# Designing a minibinder against the methyltransferase RlmB

A tryptophan on a strand, surrounded by small nonpolar residues, loop backbone and charged side chains, marks this site on RlmB, the 23S rRNA (guanosine(2251)-2'-O)-methyltransferase from Acidobacteriota. Every structure here is modelled, and every verdict on binding is a prediction from that modelling, not a measurement.

Target sequence: MKHRRSHNNTQPSGGEARGGRSRSAKESPDERDGRDPARAGGTRRPARGESETVRERAPSKAVQPKAVQSSKQADHSRYTNKSRREDSPRREDSPGRGQSLAREGSPGPSDSDGAHVFGVQPVLEMLRAGLRPVERITVAEGTHESRLHEIIELARGAGVPVRRVPRTELQRMVLGTNHQGVVATVAAARYRQTDELLDALSARVGTLDPPLALVLDGVEDPRNLGAIIRTAECAGAHGIFVPERRAAGLTETVAKAAAGALEYVPVARAANVVRLVEELKGRGVWTIGTSAEARTVYTGWDWTQPSALLLGGEGEGLRRLVREHCDVLVSIPLLGKIESLNVSVAAGVILYEAVRQRTAAREAAYKHGRKEMMNDE

Starting binder: MTEKEALLAYLDLAIEFQERRLRRFIESGGNPEQYNPKNPEDHIKTAKIVLEFLKKRREEVRRL

Predicted complex (target, then binder):
């Protein structure tokens, strides 16, 4: 006997959609006000998915973005001063915009589309600072820079491989820059090992900063992924898991959208999201899935508990088997006619409810301990 | 207030809250509107695991 108290719940419609149809509102003239849920009823969930017409797969690196225009920053960086004409134009001027175009159009020769840092001193400073992950240092054969020894030692200490190549190859990589025979390829970010992140989460259970993690199932737009990573860092989340497929990689586009958060929030891959959900549970972390049909609103979960928030892709949300394995499902109420939020916005809404709850709980615990020790004034 | 005292106060509240949730879940037979109904026994297992972690941590902190 299951009782649903007929939970048909619920939705009081208000939404409606009912009868009225005849009024053919088809023309929603304007009414700008569209309250009517016209939609409600017609909620067709058109997966926003079509956007995914994208195909990407491109193994991991999409492309050039960087190179796009923006590459200028890189290092054009003033090094231009030297070449640039700003002072004496000339022939080899990179004048040409061509140069910038070339830069933009060609970096692609190397398959790796990562950003590059050129020149002995800039590479040395990057390694000394240790703020950005380095995928590799490339050195042209025959380079005689005295500081190259220090670069090699720093790279060795950081586990960064050093590769020596013919000078012509290195020239093709960086097209006209003053590289002095040394180039560092910056990784956009590195994935943390899955078990290491799981262990780090479990170690936070029972502390004043309990686990808060995200599991993304099907988030493929790099801008959404970067925004989610940025928001997670701001909210104090401790890590993010992404599936090996149906996910944007940690490309330069993602890193740019994440605005530096990849330096602080670890991201790990999961080969099987359902198994990851079960691993989280075994490590003392509640799993909270999102579903538009969930009757519990996201504010109804106690986010002060060890929690992993699961978010699905734009089209179908969490896959059914993933959703079925979550401990709890929550929804964000939508009051207008549009039937879904952007996934990065949904992440922000829920993460900052967790922030609100956790902040309140810390204040309450602090006041409780104070009363136990002193008079109540 | 010391950091140890703040952590113990937090742990006491978290444990009490979690025990209350577990008790309500068991007494109500599991409320599917608040918990995923696919596998109610897994919910009980998760709750017990979380409580066990919290209680062990409280004991560790008490010994510091």
């Amino acid at each position: 006997m299951k009782h649903r108290r007929s939970h048909n719940n619920t939705q009081p419609s208000g939404g409606e959609a009912r009868g009225g149809r005849s009024r053919s509102a088809k023309e929603s003239p304007d009414e700008r006000d569209g309250r009517d849920p016209a939609r409600a009823g017609g909620t067709r969930r058109p997966a926003r998915g079509e956007s995914e017409t994208v195909r990407e797969r491109a193994p991991s690196k999409a492309v050039q973005p960087k190179a796009v225009q923006s590459s200028k920053q890189a290092d054009h960086s003033r090094y231009t001063n030297k070449s640039r004409r700003e002072d004496s134009p000339r022939r080899e001027d990179s004048p040409g915009r061509g140069q910038s175009l070339a830069r933009e159009g060609s970096p692609g020769p190397s398959d790796s589309d990562g950003a590059h840092v050129f020149g002995v001193q800039p590479v040395l400073e990057m390694l000394r600072a240790g703020l950005r992950p380095v995928e590799r240092i490339t050195v042209a054969e025959g380079t005689h820079e005295s500081r190259l020894h220090e670069i090699i030692e720093l790279a060795r200490g950081a586990g960064v491989p050093v590769r020596r190549v013919p000078r012509t190859e290195l020239q093709r990589m960086v097209l006209g820059t003053n590289h002095q025979g040394v180039v560092a390829t910056v990784a956009a970010a590195r994935y943390r090992q899955t078990d290491e992140l799981l262990d780090a989460l479990s170690a936070r259970v029972g502390t004043l900063d309990p686990p808060l993690a995200l599991v993304l199932d099907g988030v493929e737009d790099p801008r959404n992924l970067g925004a989610i990573i940025r928001t997670a860092e701001c909210a104090g989340a401790h890590g993010i898991f992404v599936p090996e497929r149906r996910a944007a990689g940690l490309t330069e586009t993602v890193a740019k959208a994440a605005a530096g958060a990849l330096e602080y929030v670890p991201v790990a891959r999961a080969a099987n999201v359902v198994r990851l959900v079960e691993e989280l549970k075994g490590r003392g972390v509640w799993t909270i899935g999102t579903s538009a049909e969930a009757r519990t609103v996201y504010t109804g979960w106690d986010w002060t508990q060890p929690s992993a928030l699961l978010l699905g892709g734009e089209g179908e949300g969490l896959r059914r088997l993933v959703r079925e394995h979550c401990d709890v499902l929550v929804s964000i109420p939508l009051l207008g006619k549009i039937e879904s939020l952007n996934v990065s916005v949904a992440a922000g809404v829920i993460l900052y409810e967790a922030v609100r709850q956790r902040t309140a709980a810390r204040e309450a615990a602090y006041k409780h301990g104070r009363k136990e020790m002193m008079n109540d004034e | 207030m010391t950091e140890k005292e703040a952590l113990l106060a937090y742990l006491d509240l978290a444990i009490e809250f979690q025990e209350r949730r577990l008790r309500r879940f068991i007494e109500s037979g599991g409320n599917p509107e608040q918990y995923n109904p696919k596998n109610p026994e897994d919910h009980i297992k998760t709750a017990k695991i979380v409580l066990e972690f919290l209680k062990k941590r409280r004991e560790e902190v008490r010994r510091l």

The binder has 64 residues, and every target residue named below is numbered above 200. The binder's first helix lies along target Gly206, Thr207, Leu208 and Asp302. Its connecting loop reaches Arg295 and the stretch from Arg323 to Leu329, and its second helix covers the tryptophan, Trp286.

## L7P+H43T+I49A

Problem: How does L7P+H43T+I49A change predicted binding?

Solution: Predicted binding stays about the same, so the starting design is kept. Binder Pro7 gives up the leucine's packing against Thr207 and Leu208, while Thr43 still meets Trp286 and Ala49 still meets Gly282. The binder shifts, and new contacts, including a salt bridge from Lys38 to target Glu324, may offset the loss.

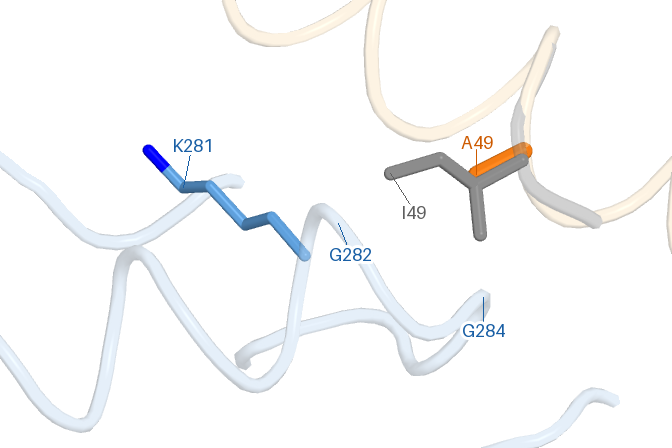
I49A beside target Lys281, Gly282 and Gly284, with the old side chain gray, the new one orange and target residues blue. These views use one predicted model apiece and draw its polar contacts as dashes; the text goes by what most predictions agree on, which may be fewer bonds.

## R57D

Problem: Does R57D favour binding or disfavour it?

Solution: It strongly disfavours predicted binding and is dropped. Arg57, in the binder's second helix, rests against target Gly206, and with aspartate there the binder cannot be placed reliably. A short, negative side chain probably suits this loop's backbone carbonyls much less than a long, positive one.

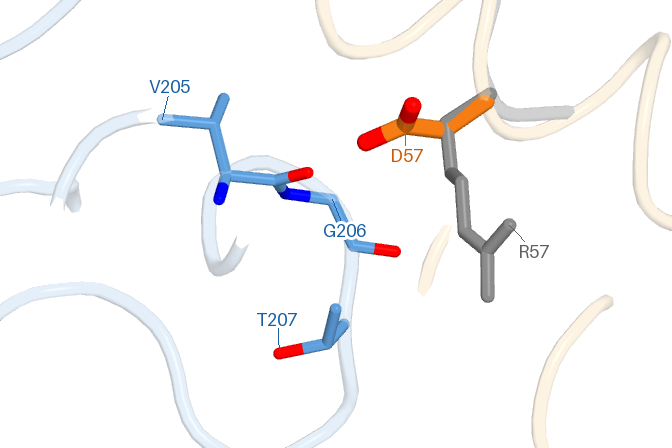
R57D near target Val205, Gly206 and Thr207.

## L11E+E33N+F53V

Problem: Is L11E+E33N+F53V a better binder than the best design so far?

Solution: No, it is predicted to be far poorer. In the starting binder, Leu11 touches Gly206, Glu33 meets Arg295 and Thr296, and Phe53 covers Val205, Arg283 and Gly284. The variant has no dependable placement. Charging one nonpolar contact and shrinking another could both hurt, but their effects cannot be separated.

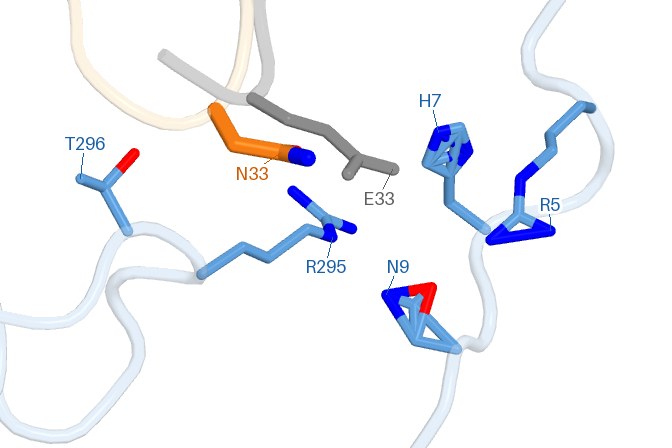
E33N near target Arg295 and Thr296.

## Q34L+T46A

Problem: Does Q34L+T46A retain less affinity than the best design so far?

Solution: Yes, it retains less predicted affinity, and its position on the target is uncertain. Binder Gln34 only grazes Thr296 and Val328, whereas Thr46 lies against Trp286 and hydrogen-bonds to Asp327. Alanine lacks the hydroxyl for that bond, a plausible cause, though Q34L may contribute.

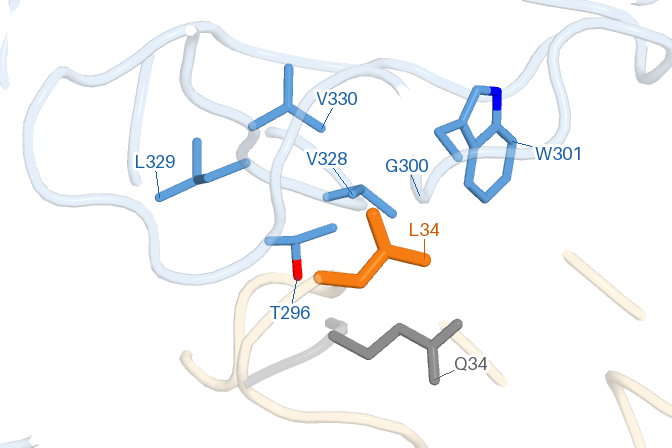
Q34L near target Thr296, Trp301 and Val328.

## Q34D+I49A+F53Y

Problem: Is Q34D+I49A+F53Y predicted to strengthen or weaken binding?

Solution: Neither; predicted binding is about level, and the starting design stays. Binder Asp34 remains marginal, and Ala49 only brushes Gly282. In a shifted pose, Tyr53 keeps Val205 and Arg283 and trades Gly284 for Ser202, suggesting that another aromatic ring can serve here.

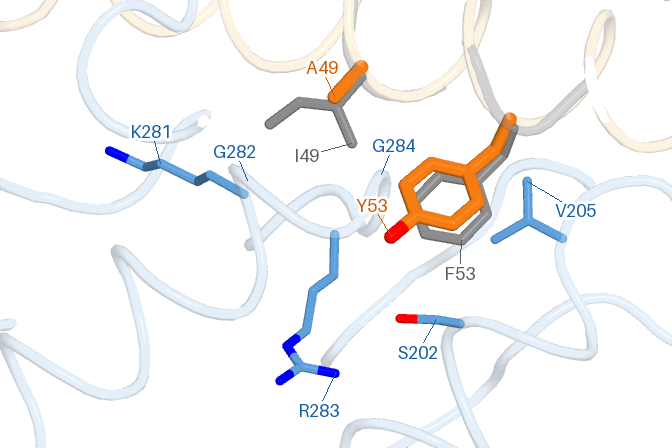
F53Y and I49A beside target Ser202, Val205, Gly282 and Arg283.

## K38L

Problem: Should I expect K38L to leave binding intact, or change it?

Solution: Expect a change for the better, and K38L is carried forward. In the binder's loop, Lys38 leans on Glu324, while Leu38 meets both Arg323 and Glu324. Leucine may fit the nonpolar stems of these charged residues without the cost of burying a charge. Elsewhere, binder Tyr10 gains Gly206, and Asn36 loses its hydrogen bond to the Glu324 backbone.

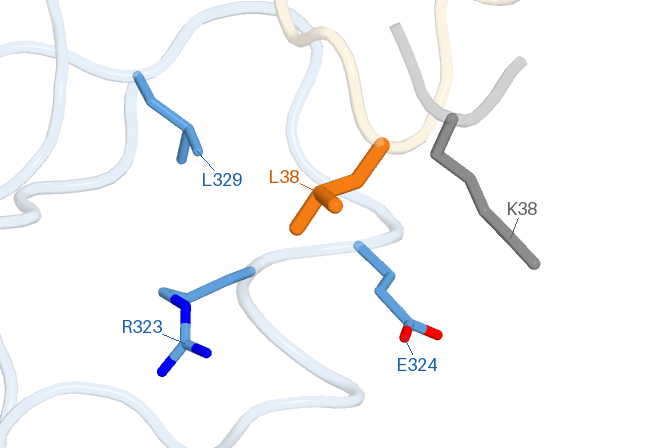
K38L beside target Arg323, Glu324 and Leu329.

## Y10I+F17M+V50I

Problem: What does Y10I+F17M+V50I do to binding?

Solution: It erodes predicted binding, so the K38L design stays. Binder Ile10 keeps Leu208 and adds Ala365 but loses Gly206 and Thr207. Met17 merely skims Asp302, where phenylalanine meets Trp301, Asp302 and Gln305. Ile50 adds Pro306. Losing two broad rings from the first helix may outweigh the gains.

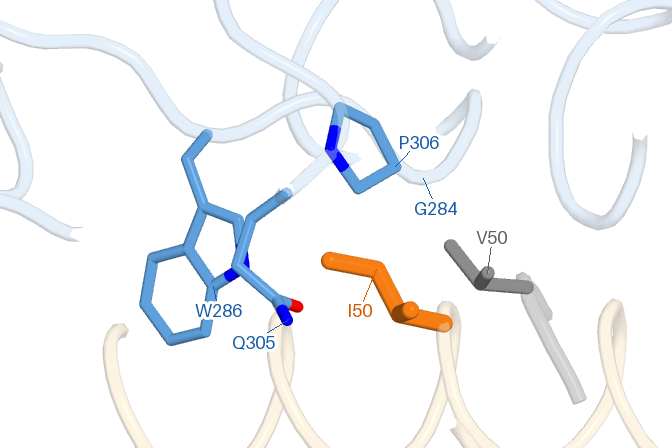
V50I beside target Gly284, Trp286 and Pro306.

## Q18F+L38I+F53P

Problem: Does Q18F+L38I+F53P work for binding or against it?

Solution: The prediction goes heavily against it, with no reliable complex. The mutations remove binder Gln18, which hydrogen-bonds to Gln305, reshape Leu38 and take away the Phe53 ring. Proline also lacks the backbone NH that a helix uses, so it may distort the second helix, although its share of the loss is unknown.

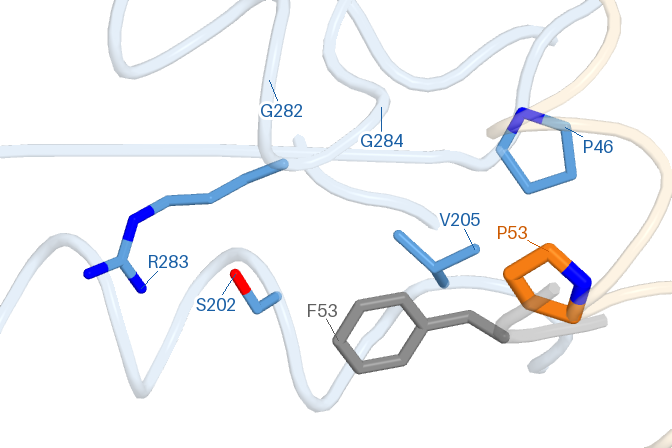
F53P near target Val205, Arg283 and Gly284.

## Y35L+P37G+H43Y

Problem: Does Y35L+P37G+H43Y make a better binder than the best design so far?

Solution: Yes, it is the better predicted binder, and all three mutations join K38L. Binder Tyr43 spans Trp286 and Val328, where histidine reaches only Trp286. Leu35 stays peripheral, and Gly37, like the proline, makes no lasting contact. The pose shifts: Leu38 gains Val328, and Asn36 swaps backbone partners Arg323 and Cys326 for Arg295. The larger ring and a more flexible loop may both help.

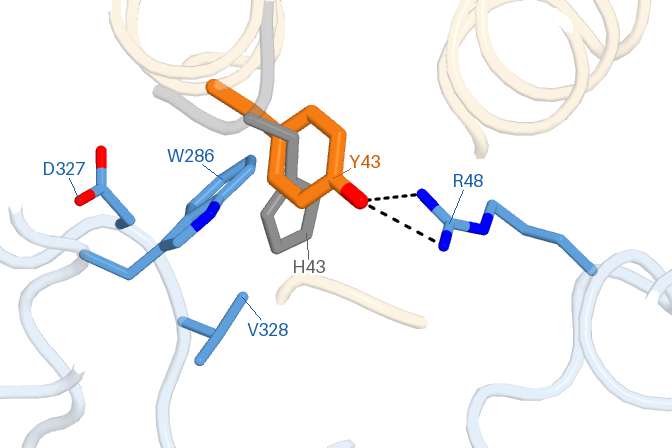
H43Y beside target Trp286, Asp327 and Val328.

## F25M+E33A+Q34F

Problem: Does F25M+E33A+Q34F hold less affinity than the best design so far?

Solution: Yes, its computed affinity is lower, and it is set aside. Binder position 25 has no stable contact either way. Ala33 loses a faint touch on Arg295, while Phe34 hydrogen-bonds to Thr296 through its backbone. The shifted binder even gains contacts elsewhere, so the contacts do not explain the decline.

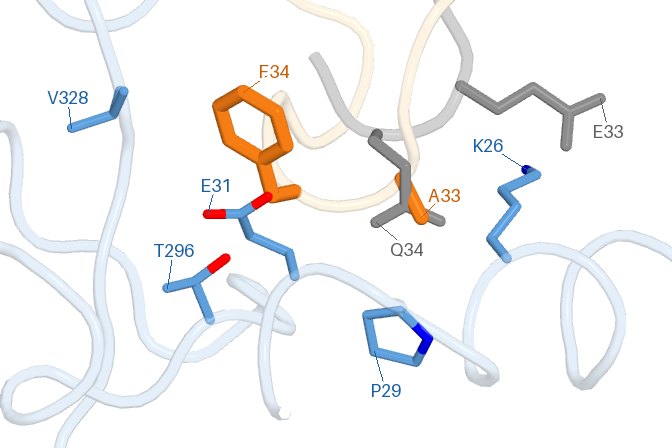
Q34F and E33A near target Thr296 and Val328.

## A6L+Q18N

Problem: Is A6L+Q18N predicted to strengthen or weaken binding?

Solution: It is predicted to strengthen it, and both mutations are kept. Binder Ala6 has no lasting contact, but Leu6 reaches Leu208, Ala365 and Tyr366. Asn18 preserves the hydrogen bond to Gln305. Covering that nonpolar patch seems the likelier benefit, though the pose also shifts and binder Glu33 gains a salt bridge with Arg295.

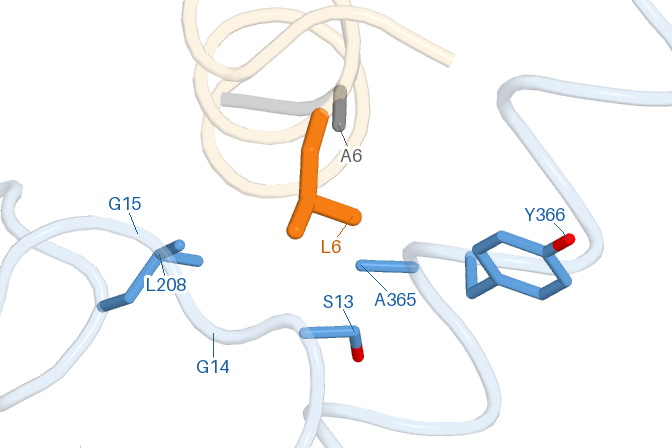
A6L beside target Leu208, Ala365 and Tyr366.

## M1F+A9G+V50F

Problem: Should I expect M1F+A9G+V50F to leave binding intact, or change it?

Solution: Expect a change for the worse, so none is kept. Binder Phe1 loses the methionine's contact with Tyr366, and Gly9 loses light contact with the same target helix. Phe50 adds Val205 and Gln305 but leaves Gly284, and Asn18 loses its bond to Gln305 as the binder moves. The bulky ring may displace the binder, and glycine may loosen its first helix.

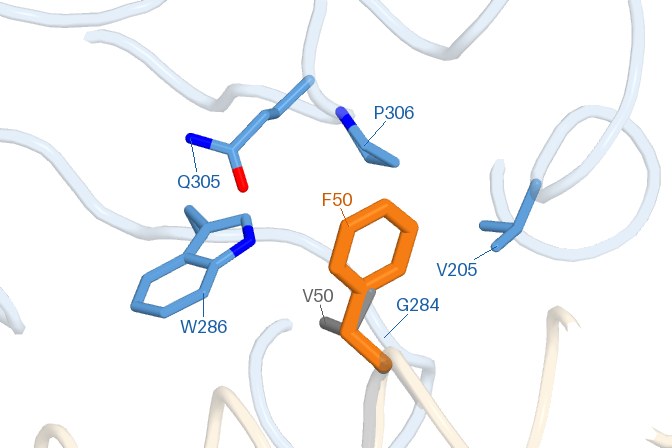
V50F beside target Val205, Trp286, Gln305 and Pro306.

## N18H+N36W+L38Y

Problem: How does N18H+N36W+L38Y change binding?

Solution: It sharply erodes predicted binding. Binder His18 still bonds to Gln305, but Trp36 only grazes Leu329, forfeiting the asparagine's hydrogen bonds to the backbone of Glu293 and Arg295. Tyr38 keeps Leu329 and loses Glu324 and Val328. Two large rings probably fit poorly where the loop sits close to the target.

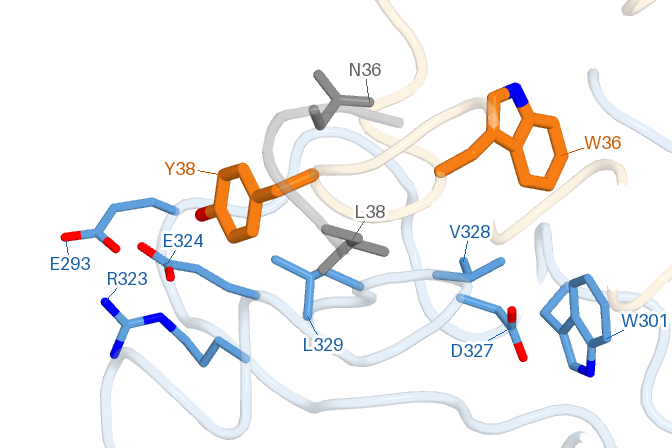
L38Y and N36W near target Glu293, Glu324, Val328 and Leu329.

## Y10T+F53D

Problem: Does Y10T+F53D favour binding or disfavour it?

Solution: It greatly disfavours modelled binding and leaves no trustworthy pose. The binder loses the Tyr10 ring from Thr207, Leu208 and Ala365, and the Phe53 ring from Val205, Arg283 and Gly284. Aspartate might seem a partner for Arg283, but both patches appear to want broad packing surfaces that small polar residues cannot supply.

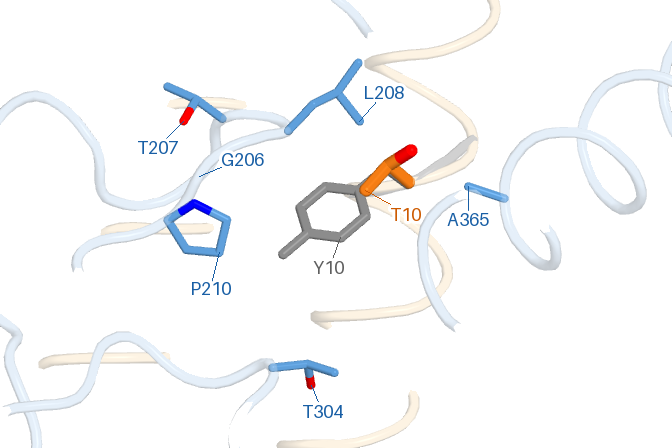
Y10T near target Thr207, Leu208 and Ala365.

## E5S+L38F

Problem: Is the E5S+L38F variant a better binder than the best design so far?

Solution: No, it is predicted to be much poorer and is discarded. Binder Ser5 loses only a glancing contact with Met373. Phe38 keeps Val328 and Leu329 but exchanges Glu324 for Asp327 as the pose shifts. A rigid ring may fit less well than leucine, although these modest contact changes hardly explain so large a drop.

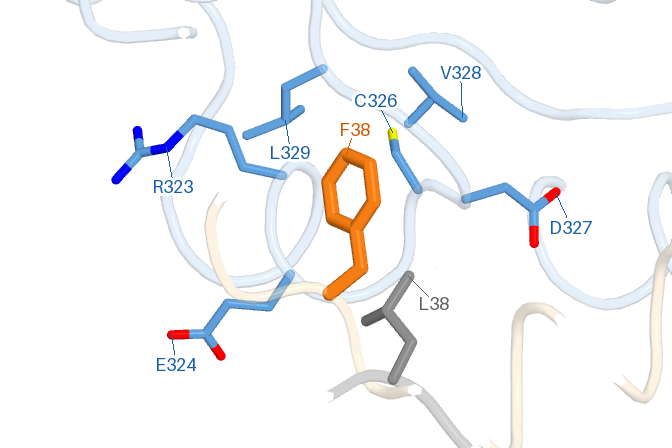
L38F beside target Glu324, Asp327, Val328 and Leu329.

## A9S+A14Q+F17K

Problem: Does A9S+A14Q+F17K retain less affinity than the best design so far?

Solution: No, it is predicted to hold more, and all three mutations are kept. The old residues, all in the binder's first helix, touch the target lightly at most. In the adjusted pose, Ser9 hydrogen-bonds to the backbone of Ala365 and Gly369, and Gln14 to Thr304 and Gln305. Lys17 forms a salt bridge with Asp302 and a hydrogen bond to Thr304. Together they appear to supply partners for a polar edge of the site.

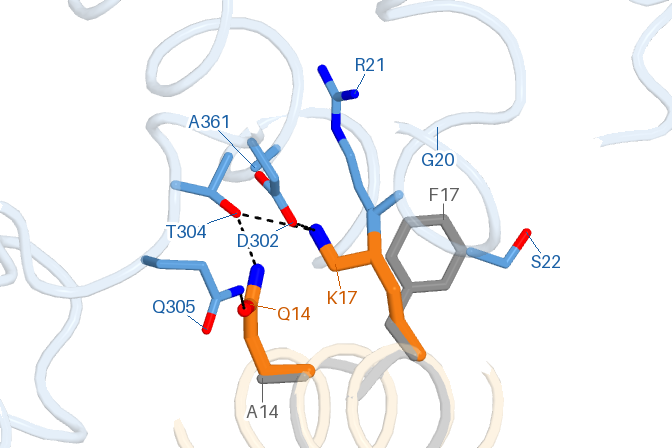
F17K and A14Q beside target Asp302, Thr304 and Gln305.

## The final design

The best design overall carries A6L+A9S+A14Q+F17K+Q18N+Y35L+P37G+K38L+H43Y. It is predicted to bind far better than the start, and its interface is modelled with confidence.

Final binder: MTEKELLLSYLDLQIEKNERRLRRFIESGGNPEQLNGLNPEDYIKTAKIVLEFLKKRREEVRRL

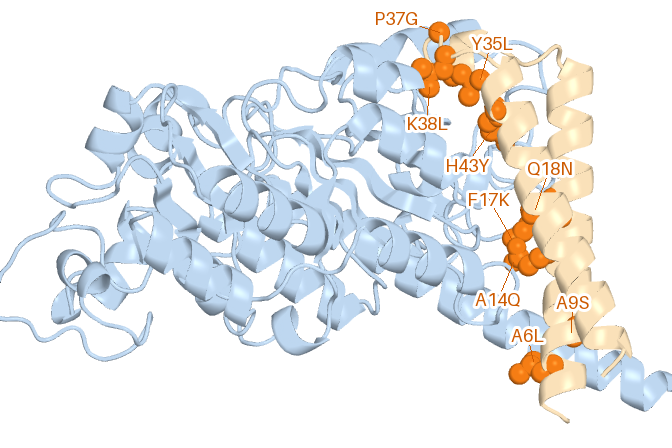
The final complex, with the target pale blue, the binder pale orange and side chains that differ from the start as orange spheres.

## What this target wants

The predictions favour close packing around target Trp286, supplied by binder Tyr43, Thr46, Ala47 and Val50, with Thr46 also bonding to Asp327. Further along that helix, they favour an aromatic ring at position 53 and arginine at 57, which in the final model bonds to the backbone of Ala203 and Val205.

On the binder's first helix, they favour Leu6 and Tyr10 against Leu208 and Ala365, hydrogen-bonding side chains at 9, 14 and 18, and positive charges at 17 and 21 facing Asp302. In the loop, they favour asparagine at 36 to engage target backbone and leucine at 38 for packing.

The predictions argue against aspartate at 57, the only loss traced to a single mutation. Less certainly, because these came in combinations, they argue against large rings at 36, 38 or 50, losing the rings at 10 or 53, and removing the hydroxyl at 46.